Designing an antibody Fv against a DUF2188 domain-containing protein

The target is a DUF2188 domain-containing protein from Bryobacteraceae, possibly a single domain of it, with the sequence: MVRANAAEVFWDASKSVWVVRIHVGAEAVRRTCKGTGHDADETALRSLAHQTAQDEGYELEDSAVSIQR

The starting Fv, numbered sequentially along its heavy (H:) and light (L:) chains, is: VH: QVQLVQSGAEVKKPGSSVKVSCKASGGIDDHFTISWVRQAPGQGLEWMGWILRGFGLTNYAQKFQGRVIITADESSNTAYMELNSLKSEDTAVYYCAKGREVERNEDVSRTDSAFAIWGQGTMVTVSS VL: DIVLTQTPLSLPVSLGDQASISCRSSQSLDGGYGQSRLHWYLQKPGQSPKLLIYKGSNRNSGVPDRFSGSGSGTDFTLKISRVEAEDLGVYFCSQGRNGDTITFGAGTKLELK

Backbone model:
Amino acid sequence: MVRANAAEVFWDASKSVWVVRIHVGAEAVRRTCKGTGHDADETALRSLAHQTAQDEGYELEDSAVSIQR
Amino acid sequence: QVQLVQSGAEVKKPGSSVKVSCKASGGIDDHFTISWVRQAPGQGLEWMGWILRGFGLTNYAQKFQGRVIITADESSNTAYMELNSLKSEDTAVYYCAKGREVERNEDVSRTDSAFAIWGQGTMVTVSS
Amino acid sequence: DIVLTQTPLSLPVSLGDQASISCRSSQSLDGGYGQSRLHWYLQKPGQSPKLLIYKGSNRNSGVPDRFSGSGSGTDFTLKISRVEAEDLGVYFCSQGRNGDTITFGAGTKLELK
Repeated sequence: MVRANAAEVFWDASKSVWVVRIHVGAEAVRRTCKGTGHDADETALRSLAHQTAQDEGYELEDSAVSIQR
Repeated sequence: QVQLVQSGAEVKKPGSSVKVSCKASGGIDDHFTISWVRQAPGQGLEWMGWILRGFGLTNYAQKFQGRVIITADESSNTAYMELNSLKSEDTAVYYCAKGREVERNEDVSRTDSAFAIWGQGTMVTVSS
Repeated sequence: DIVLTQTPLSLPVSLGDQASISCRSSQSLDGGYGQSRLHWYLQKPGQSPKLLIYKGSNRNSGVPDRFSGSGSGTDFTLKISRVEAEDLGVYFCSQGRNGDTITFGAGTKLELK
């Protein structure tokens, strides 16, 4: 399983959704995460990043996750 | 349509530094990877490194480790490549490039390592 | 690092010829995500490279169907069914298997006889 360099979790106000963006070198995966409200806590948002990484086949260190409210 | 526009040509002396800019325009993602690739006159393409815009994470080709610094300014959608301790063999056209974006399904998209968008190139000449 | 070896380095042609360019990788490019991480570019004199084929065989938007890519593993081929004047220039293959590093082949110059 390939290790991701970084993951970002941020709110896309135009679509009213959380977005996870995972970076592996020059490649990236971006997932719109439906069903998680804007007021979700940090634990829930970190879970979105880890779940997205797992679904796409990447290893992701929790220390590489950045959350931008 | 996304475009990458680079700063103008530069003439530099050996031992100095150069900083080339690459401004992204058009409806691009705030968080994307920009790569820098150079080409000496009559030579092939040489990847220098990338930056993950928005996060500041970088990765450099081993050849340039210690001499190249890639940065980004989030407010202006501009990435920069600085090459230090210039030598005559650093004379080249320097390109910025962005990977192709593709939707995989309604919720997921990818940016791959195929460089679909290139800047126009910046000629850097290093001479005495 | 993954080394890409292009052959030939120079390919003289007449307009209307079929052209074939090879790219061989020192390691398999079939990584864990389905398609090969091998891409093809054309660079015309004085211009930036332009993406022709991505992930082995997929034509980029606006690329004529006379261009085709094939191959898997370590051996890849770019074919031009009928060379036109606008196709002249230098062709590069590239790889980004895991996305950690990018490397390019040395280039193949497609030129008139």

All structures and outcomes here come from computation, not from experiment.

The first variant has alanine in place of H:Ser113, a CDR-H3 residue that lies against Glu27 of the target and hydrogen-bonds to it. The mutation is predicted to be harmless, though no improvement, and the parent sequence stays. Alanine only grazes Ala26 and Glu27, which suggests that the serine hydroxyl is dispensable.

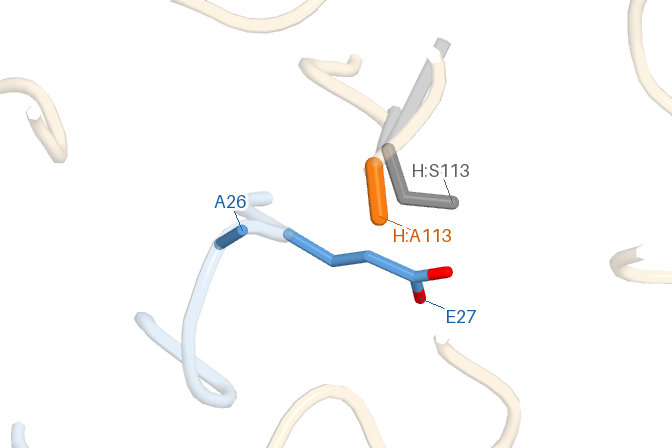
Alanine in place of H:Ser113 near Ala26 and Glu27, with the old side chain gray, the new one orange and target residues blue, as in every close-up. Throughout, dashed lines are the polar contacts of just the one model drawn; the description keeps to bonds found in a majority of the models.

Next come proline in place of H:Val108, which rests on Arg31 from CDR-H3, and serine in place of L:Asp100, which brushes Gly25 from CDR-L3. The result is a large predicted loss, and the complex cannot be modelled reliably. The neighbours of H:Val108 pair with a target strand through backbone hydrogen bonds, which proline could distort, but neither mutation is tested alone.

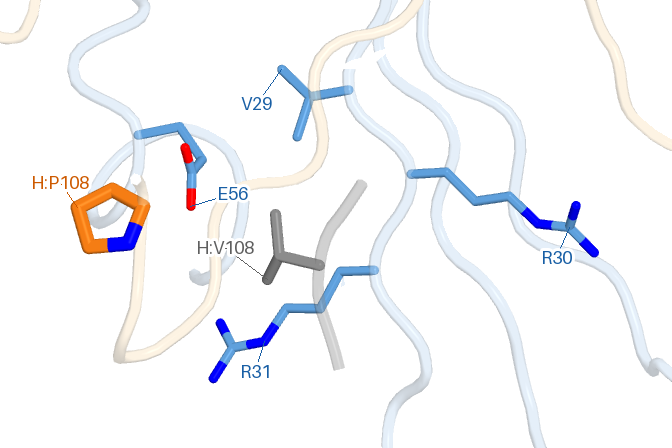
Proline in place of H:Val108, overlaid on the parent complex with Val29, Arg30, Arg31 and Glu56.

L:Ile102, in CDR-L3, makes only glancing contact with Ala26. With arginine in its place, the variant is a poorer predicted binder. Arginine gains no grip on Ala26, while the salt bridges from H:Arg104 to Glu56 and H:Glu106 to Lys34 disappear, as does the H:Ser113 hydrogen bond. A long, charged side chain probably suits this small nonpolar neighbour badly.

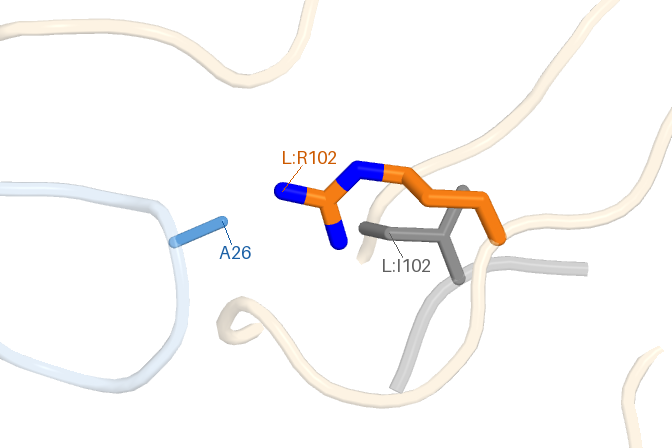
Arginine in place of L:Ile102, beside Ala26.

In CDR-H2, a variant puts proline in place of H:Arg53, which hardly reaches Glu8. This is predicted to impair binding, and no dependable binding geometry emerges. So faint a contact does not explain the loss; proline may reshape the loop, which also carries H:Leu52 on His23.

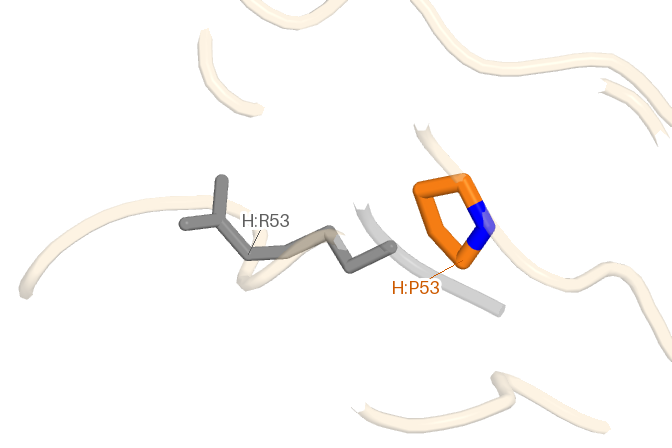
Proline in place of H:Arg53, with no target residue close enough to draw.

Another variant combines glycine in place of H:Thr33 with tyrosine in place of H:Phe55. The threonine, in CDR-H1, hydrogen-bonds to the Gly25 backbone and touches Ala26, while the CDR-H2 phenylalanine covers Ala6, Glu8 and Ser66. The pair is predicted to be very harmful, leaving the placement of the Fv uncertain. Glycine removes a hydrogen-bonding side chain and tyrosine adds a hydroxyl to a packed ring, so either could be responsible.

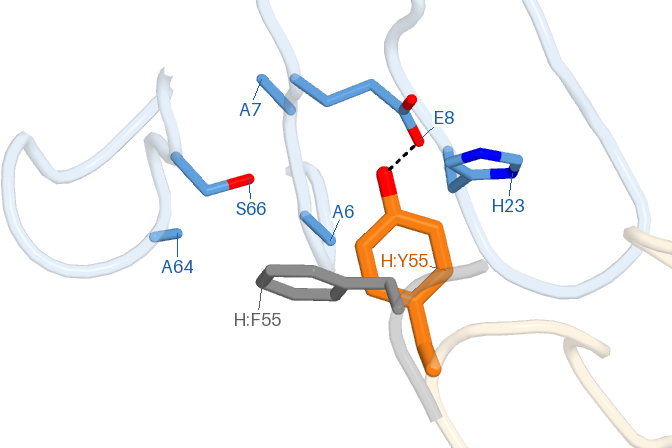
Tyrosine in place of H:Phe55, with Ala6, Ala7, Glu8, His23, Ala64 and Ser66.

Two charges in CDR-H3 are now reversed, with glutamate in place of H:Arg110 and lysine in place of H:Asp112. The arginine lies on Val29, forms a salt bridge with Glu56 and hydrogen-bonds to Tyr58; the aspartate just skims Ala26 and Glu27. A large predicted loss follows, with no trustworthy model of the complex. Repulsion between the new glutamate and Glu56 is plausible, although the lysine may contribute.

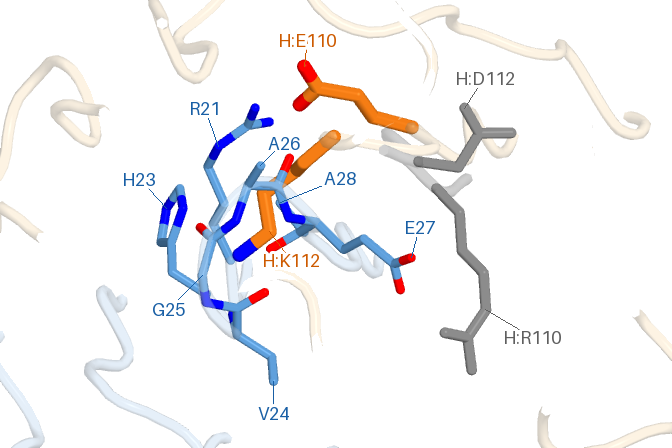
Glutamate in place of H:Arg110 and lysine in place of H:Asp112, overlaid on the parent complex with Arg21 and His23 through Ala28.

We return to H:Ser113, the partner of Glu27, with tyrosine in its place. This variant is a much poorer predicted binder and finds no convincing fit. Since alanine is tolerated, the likely problem is too little room for an aromatic ring.

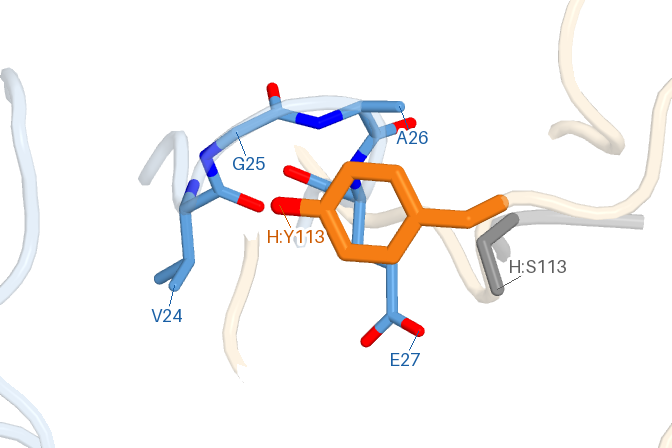
Tyrosine in place of H:Ser113, overlaid on the parent complex with Val24 through Glu27.

The following variant has glutamine in place of H:Asp107 and histidine in place of L:Gly99. The CDR-H3 aspartate pairs with the Thr32 backbone and lies against Lys34 in a salt bridge; the CDR-L3 glycine makes a backbone hydrogen bond with Ala26. Predicted binding is essentially unchanged, so the parent sequence is retained. Glutamine keeps the Thr32 bond, but both it and H:Glu106 are left without a bridge to Lys34. Histidine gives up the Ala26 bond and sits loosely by Val2 and Val24 through Ala26. The Lys34 bridges may matter little, unless the mutations offset each other.

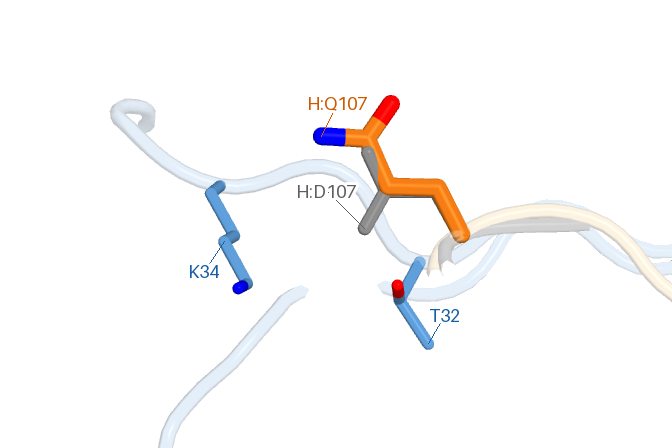
Glutamine in place of H:Asp107, with Thr32 and Lys34.

Now consider proline in place of L:Gly99, again the backbone partner of Ala26. This brings a large predicted gain, and the variant becomes the parent sequence. Proline preserves the backbone bond and adds packing against Val24 and Glu27. Elsewhere, H:Asp30 gains a salt bridge with Arg21 and H:Thr33 settles against Gly25, while H:Phe55 leaves Ser66. The compact ring probably fills space beside the target's Gly25–Ala26 loop while stiffening CDR-L3.

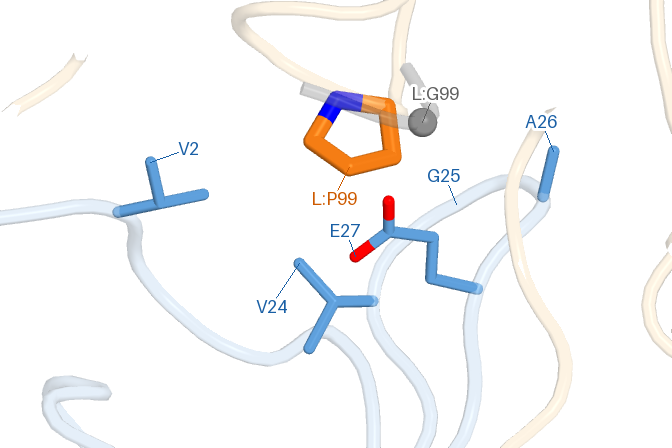
Proline in place of L:Gly99, with Val2 and Val24 through Glu27.

On this parent, valine goes in place of H:Thr33, which hydrogen-bonds to the Gly25 backbone and nestles against Gly25 and Ala26. The mutation is predicted to impair binding severely. Valine holds only Ala26, and the bridge from H:Glu106 to Lys34 is also lost. Valine has nearly the shape of threonine, so the missing hydroxyl is the likely cause; the earlier glycine lacks it too.

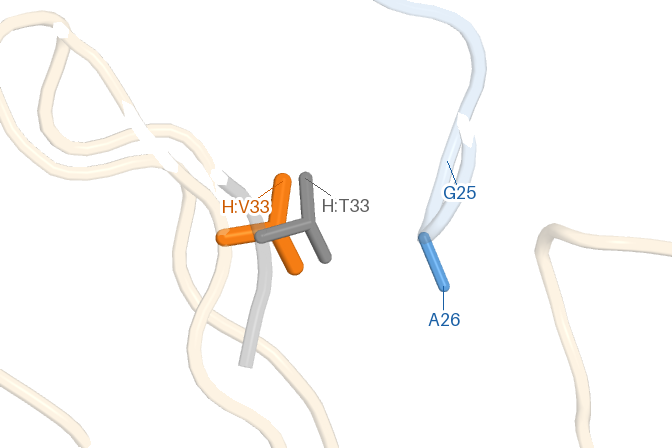
Valine in place of H:Thr33, with Gly25 and Ala26.

The next mutation is leucine in place of L:Pro99, which sits against Val24 and Glu27 and bonds to the Ala26 backbone. The predicted loss is large. Leucine keeps these contacts and even adds Val2 and a backbone bond to Gly25, but H:Thr33 loses its hold on Gly25 and H:Asp30 its bridge to Arg21. A bulkier, more flexible residue may shift the target loop away from the heavy chain, so extra local contacts can mislead.

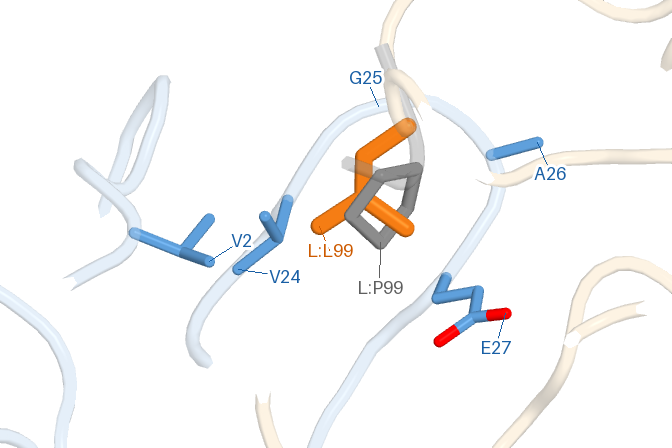
Leucine in place of L:Pro99, with Val2 and Val24 through Glu27.

H:Asp112 now lies close to the like charge of Glu27. Proline in its place is predicted to be very harmful, and the complex has no well-defined arrangement. Any relief from repulsion is presumably outweighed by a backbone constraint right next to H:Thr111, which pairs with Ala28.

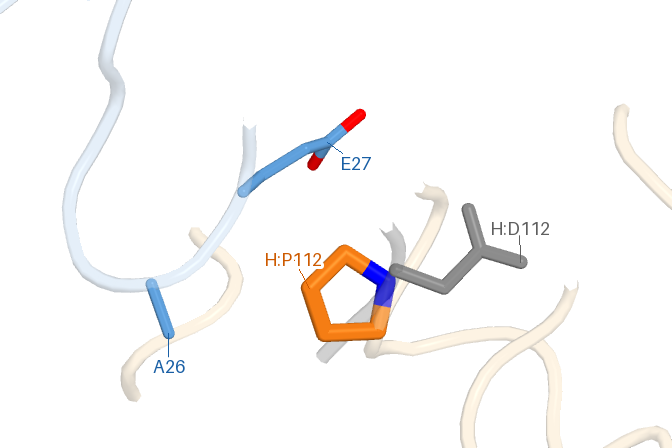
Proline in place of H:Asp112, with Ala26 and Glu27.

At the end of CDR-H1, isoleucine is tried in place of H:Ser35, which is in marginal contact with Ala26. The outcome is a predicted loss. Isoleucine comes no closer, and although H:Phe115 now meets Ala26, the bridge from H:Asp30 to Arg21 breaks. The added bulk may displace neighbouring residues.

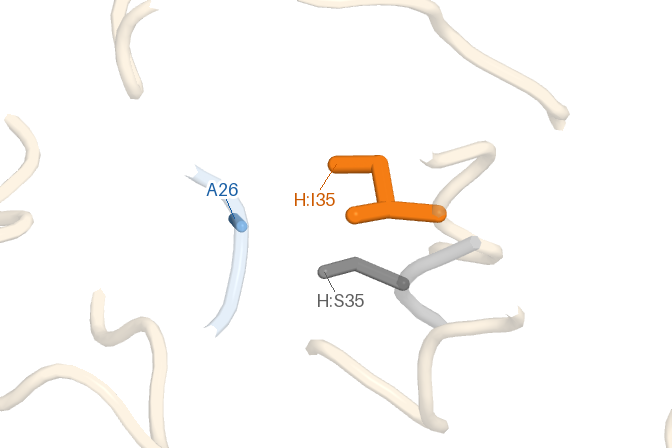
Isoleucine in place of H:Ser35, beside Ala26.

A further variant has alanine in place of that same H:Ser35, at the fringe of Ala26, and tryptophan in place of H:Phe55, which lies over Ala6 and Glu8. It is a far poorer predicted binder. Alanine makes no consistent contact, while tryptophan trades Ala6 for Phe10 and Gln68. H:Asp29 and H:Asp30 both let go of Arg21, and H:His31 loses a hydrogen bond to Glu8 as it packs against Phe10 and Arg21. The larger ring may pull the interface out of register, but alanine could share the blame.

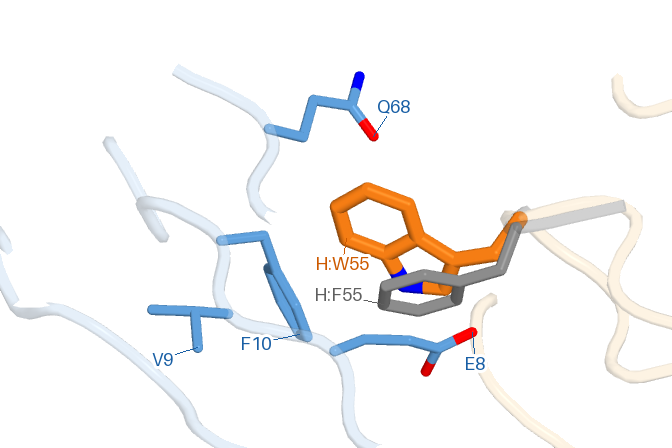
Tryptophan in place of H:Phe55, with the parent binder overlaid on the variant complex beside Glu8, Val9, Phe10 and Gln68.

Take next phenylalanine in place of H:Leu52, which rests on His23, together with leucine in place of H:Asp107, the partner of the Thr32 backbone and of Lys34. Together they are predicted to impair binding greatly. Phenylalanine stays on His23, and leucine keeps the backbone bond and leans on Thr32 and Lys34 without a salt bridge. H:Asp29 loses Arg21, and H:His31 loses Glu8. Because the variant with glutamine at H:107 tolerates losing that charge, crowding by phenylalanine is a reasonable but unproven explanation.

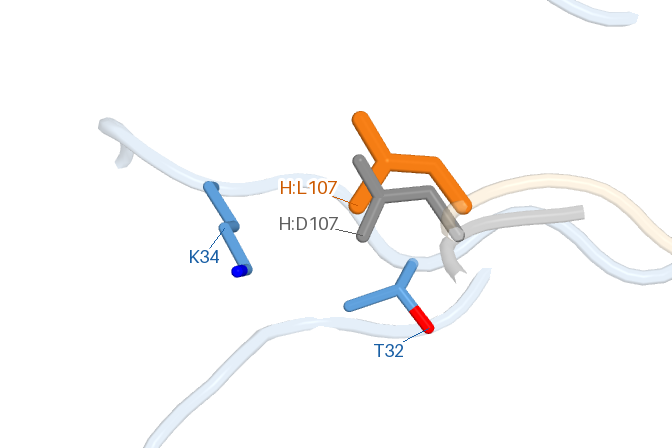
Leucine in place of H:Asp107, with Thr32 and Lys34.

In the light chain, lysine goes in place of L:Arg37, a CDR-L1 residue salt-bridged to Glu27, and glutamine in place of L:Asp100, which now hydrogen-bonds to Asn5. The combination is predicted to be helpful and is carried forward as the parent sequence. Lysine maintains the bridge, glutamine reaches the Arg3 backbone as well as Asn5, and L:Ile102 closes in on Ala26. The longer side chain and its amide donor may account for the extra bond, though the gain can be credited only to the pair.

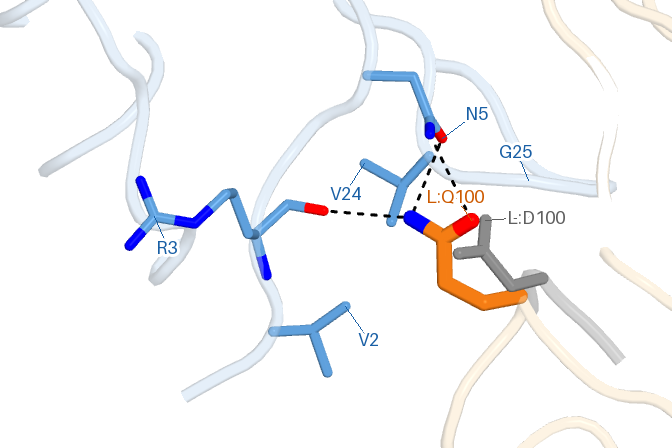
Glutamine in place of L:Asp100, with Val2, Arg3, Asn5, Val24 and Gly25.

Back in CDR-H3, a variant has threonine in place of H:Ser109, whose backbone pairs with that of Arg30. It is predicted to improve binding and becomes the parent sequence. The backbone bond persists, H:Arg104 bridges to Glu56, and H:Arg110 engages Glu27 and Tyr58 while moving away from the like charge of Arg31. Hydrogen bonds from H:Ser113 to Glu27 and, in part, from H:Asp107 to Thr32 are given up. Threonine is beta-branched and favors an extended backbone, so it may steady the strand pairing.

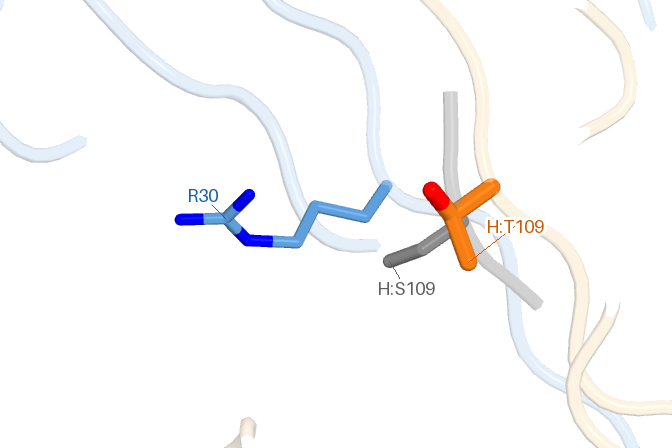
Threonine in place of H:Ser109, with Arg30.

The best design overall carries H:Thr109, L:Lys37, L:Pro99 and L:Gln100, and is a far better predicted binder than the starting Fv. Its sequence is: VH: QVQLVQSGAEVKKPGSSVKVSCKASGGIDDHFTISWVRQAPGQGLEWMGWILRGFGLTNYAQKFQGRVIITADESSNTAYMELNSLKSEDTAVYYCAKGREVERNEDVTRTDSAFAIWGQGTMVTVSS VL: DIVLTQTPLSLPVSLGDQASISCRSSQSLDGGYGQSKLHWYLQKPGQSPKLLIYKGSNRNSGVPDRFSGSGSGTDFTLKISRVEAEDLGVYFCSQGRNPQTITFGAGTKLELK

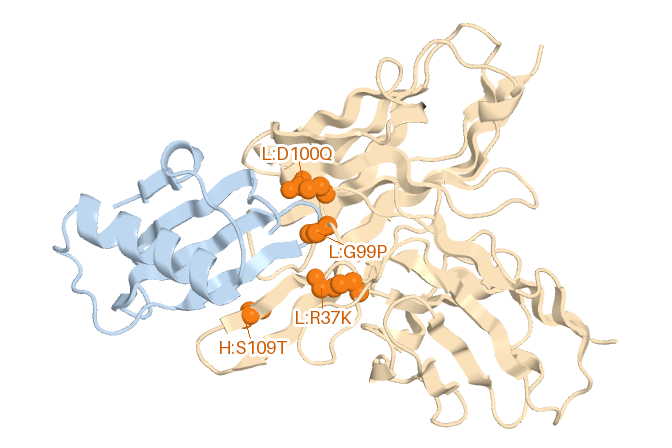
The whole final complex, with the target pale blue, the binder pale orange and side chains that differ from the start as orange spheres.

For this target, the predictions favor an extended CDR-H3 whose backbone pairs with Ala28, Arg30 and Thr32, with threonine at H:109. Around the Gly25–Ala26 loop, they favor a close fit: the hydroxyl of H:Thr33, compact proline at L:99, isoleucine at L:102, and small side chains at H:35 and H:113. The preferred design also places positive charges at H:104, H:110 and L:37 against Glu56 and Glu27, aspartates at H:29 and H:30 against Arg21, and glutamine at L:100 by Arg3 and Asn5. H:Trp50, H:Leu52, H:Phe55 and H:Leu57 supply packing over Asn5, Ala6, Glu8 and His23.

The predictions argue against proline at H:53 or H:112, removing the H:33 hydroxyl, and adding bulk beside the Gly25–Ala26 loop. With less certainty, because these mutations come only in pairs, they also disfavor proline at H:108, charge reversal at H:110 and larger side chains at H:52 or H:55.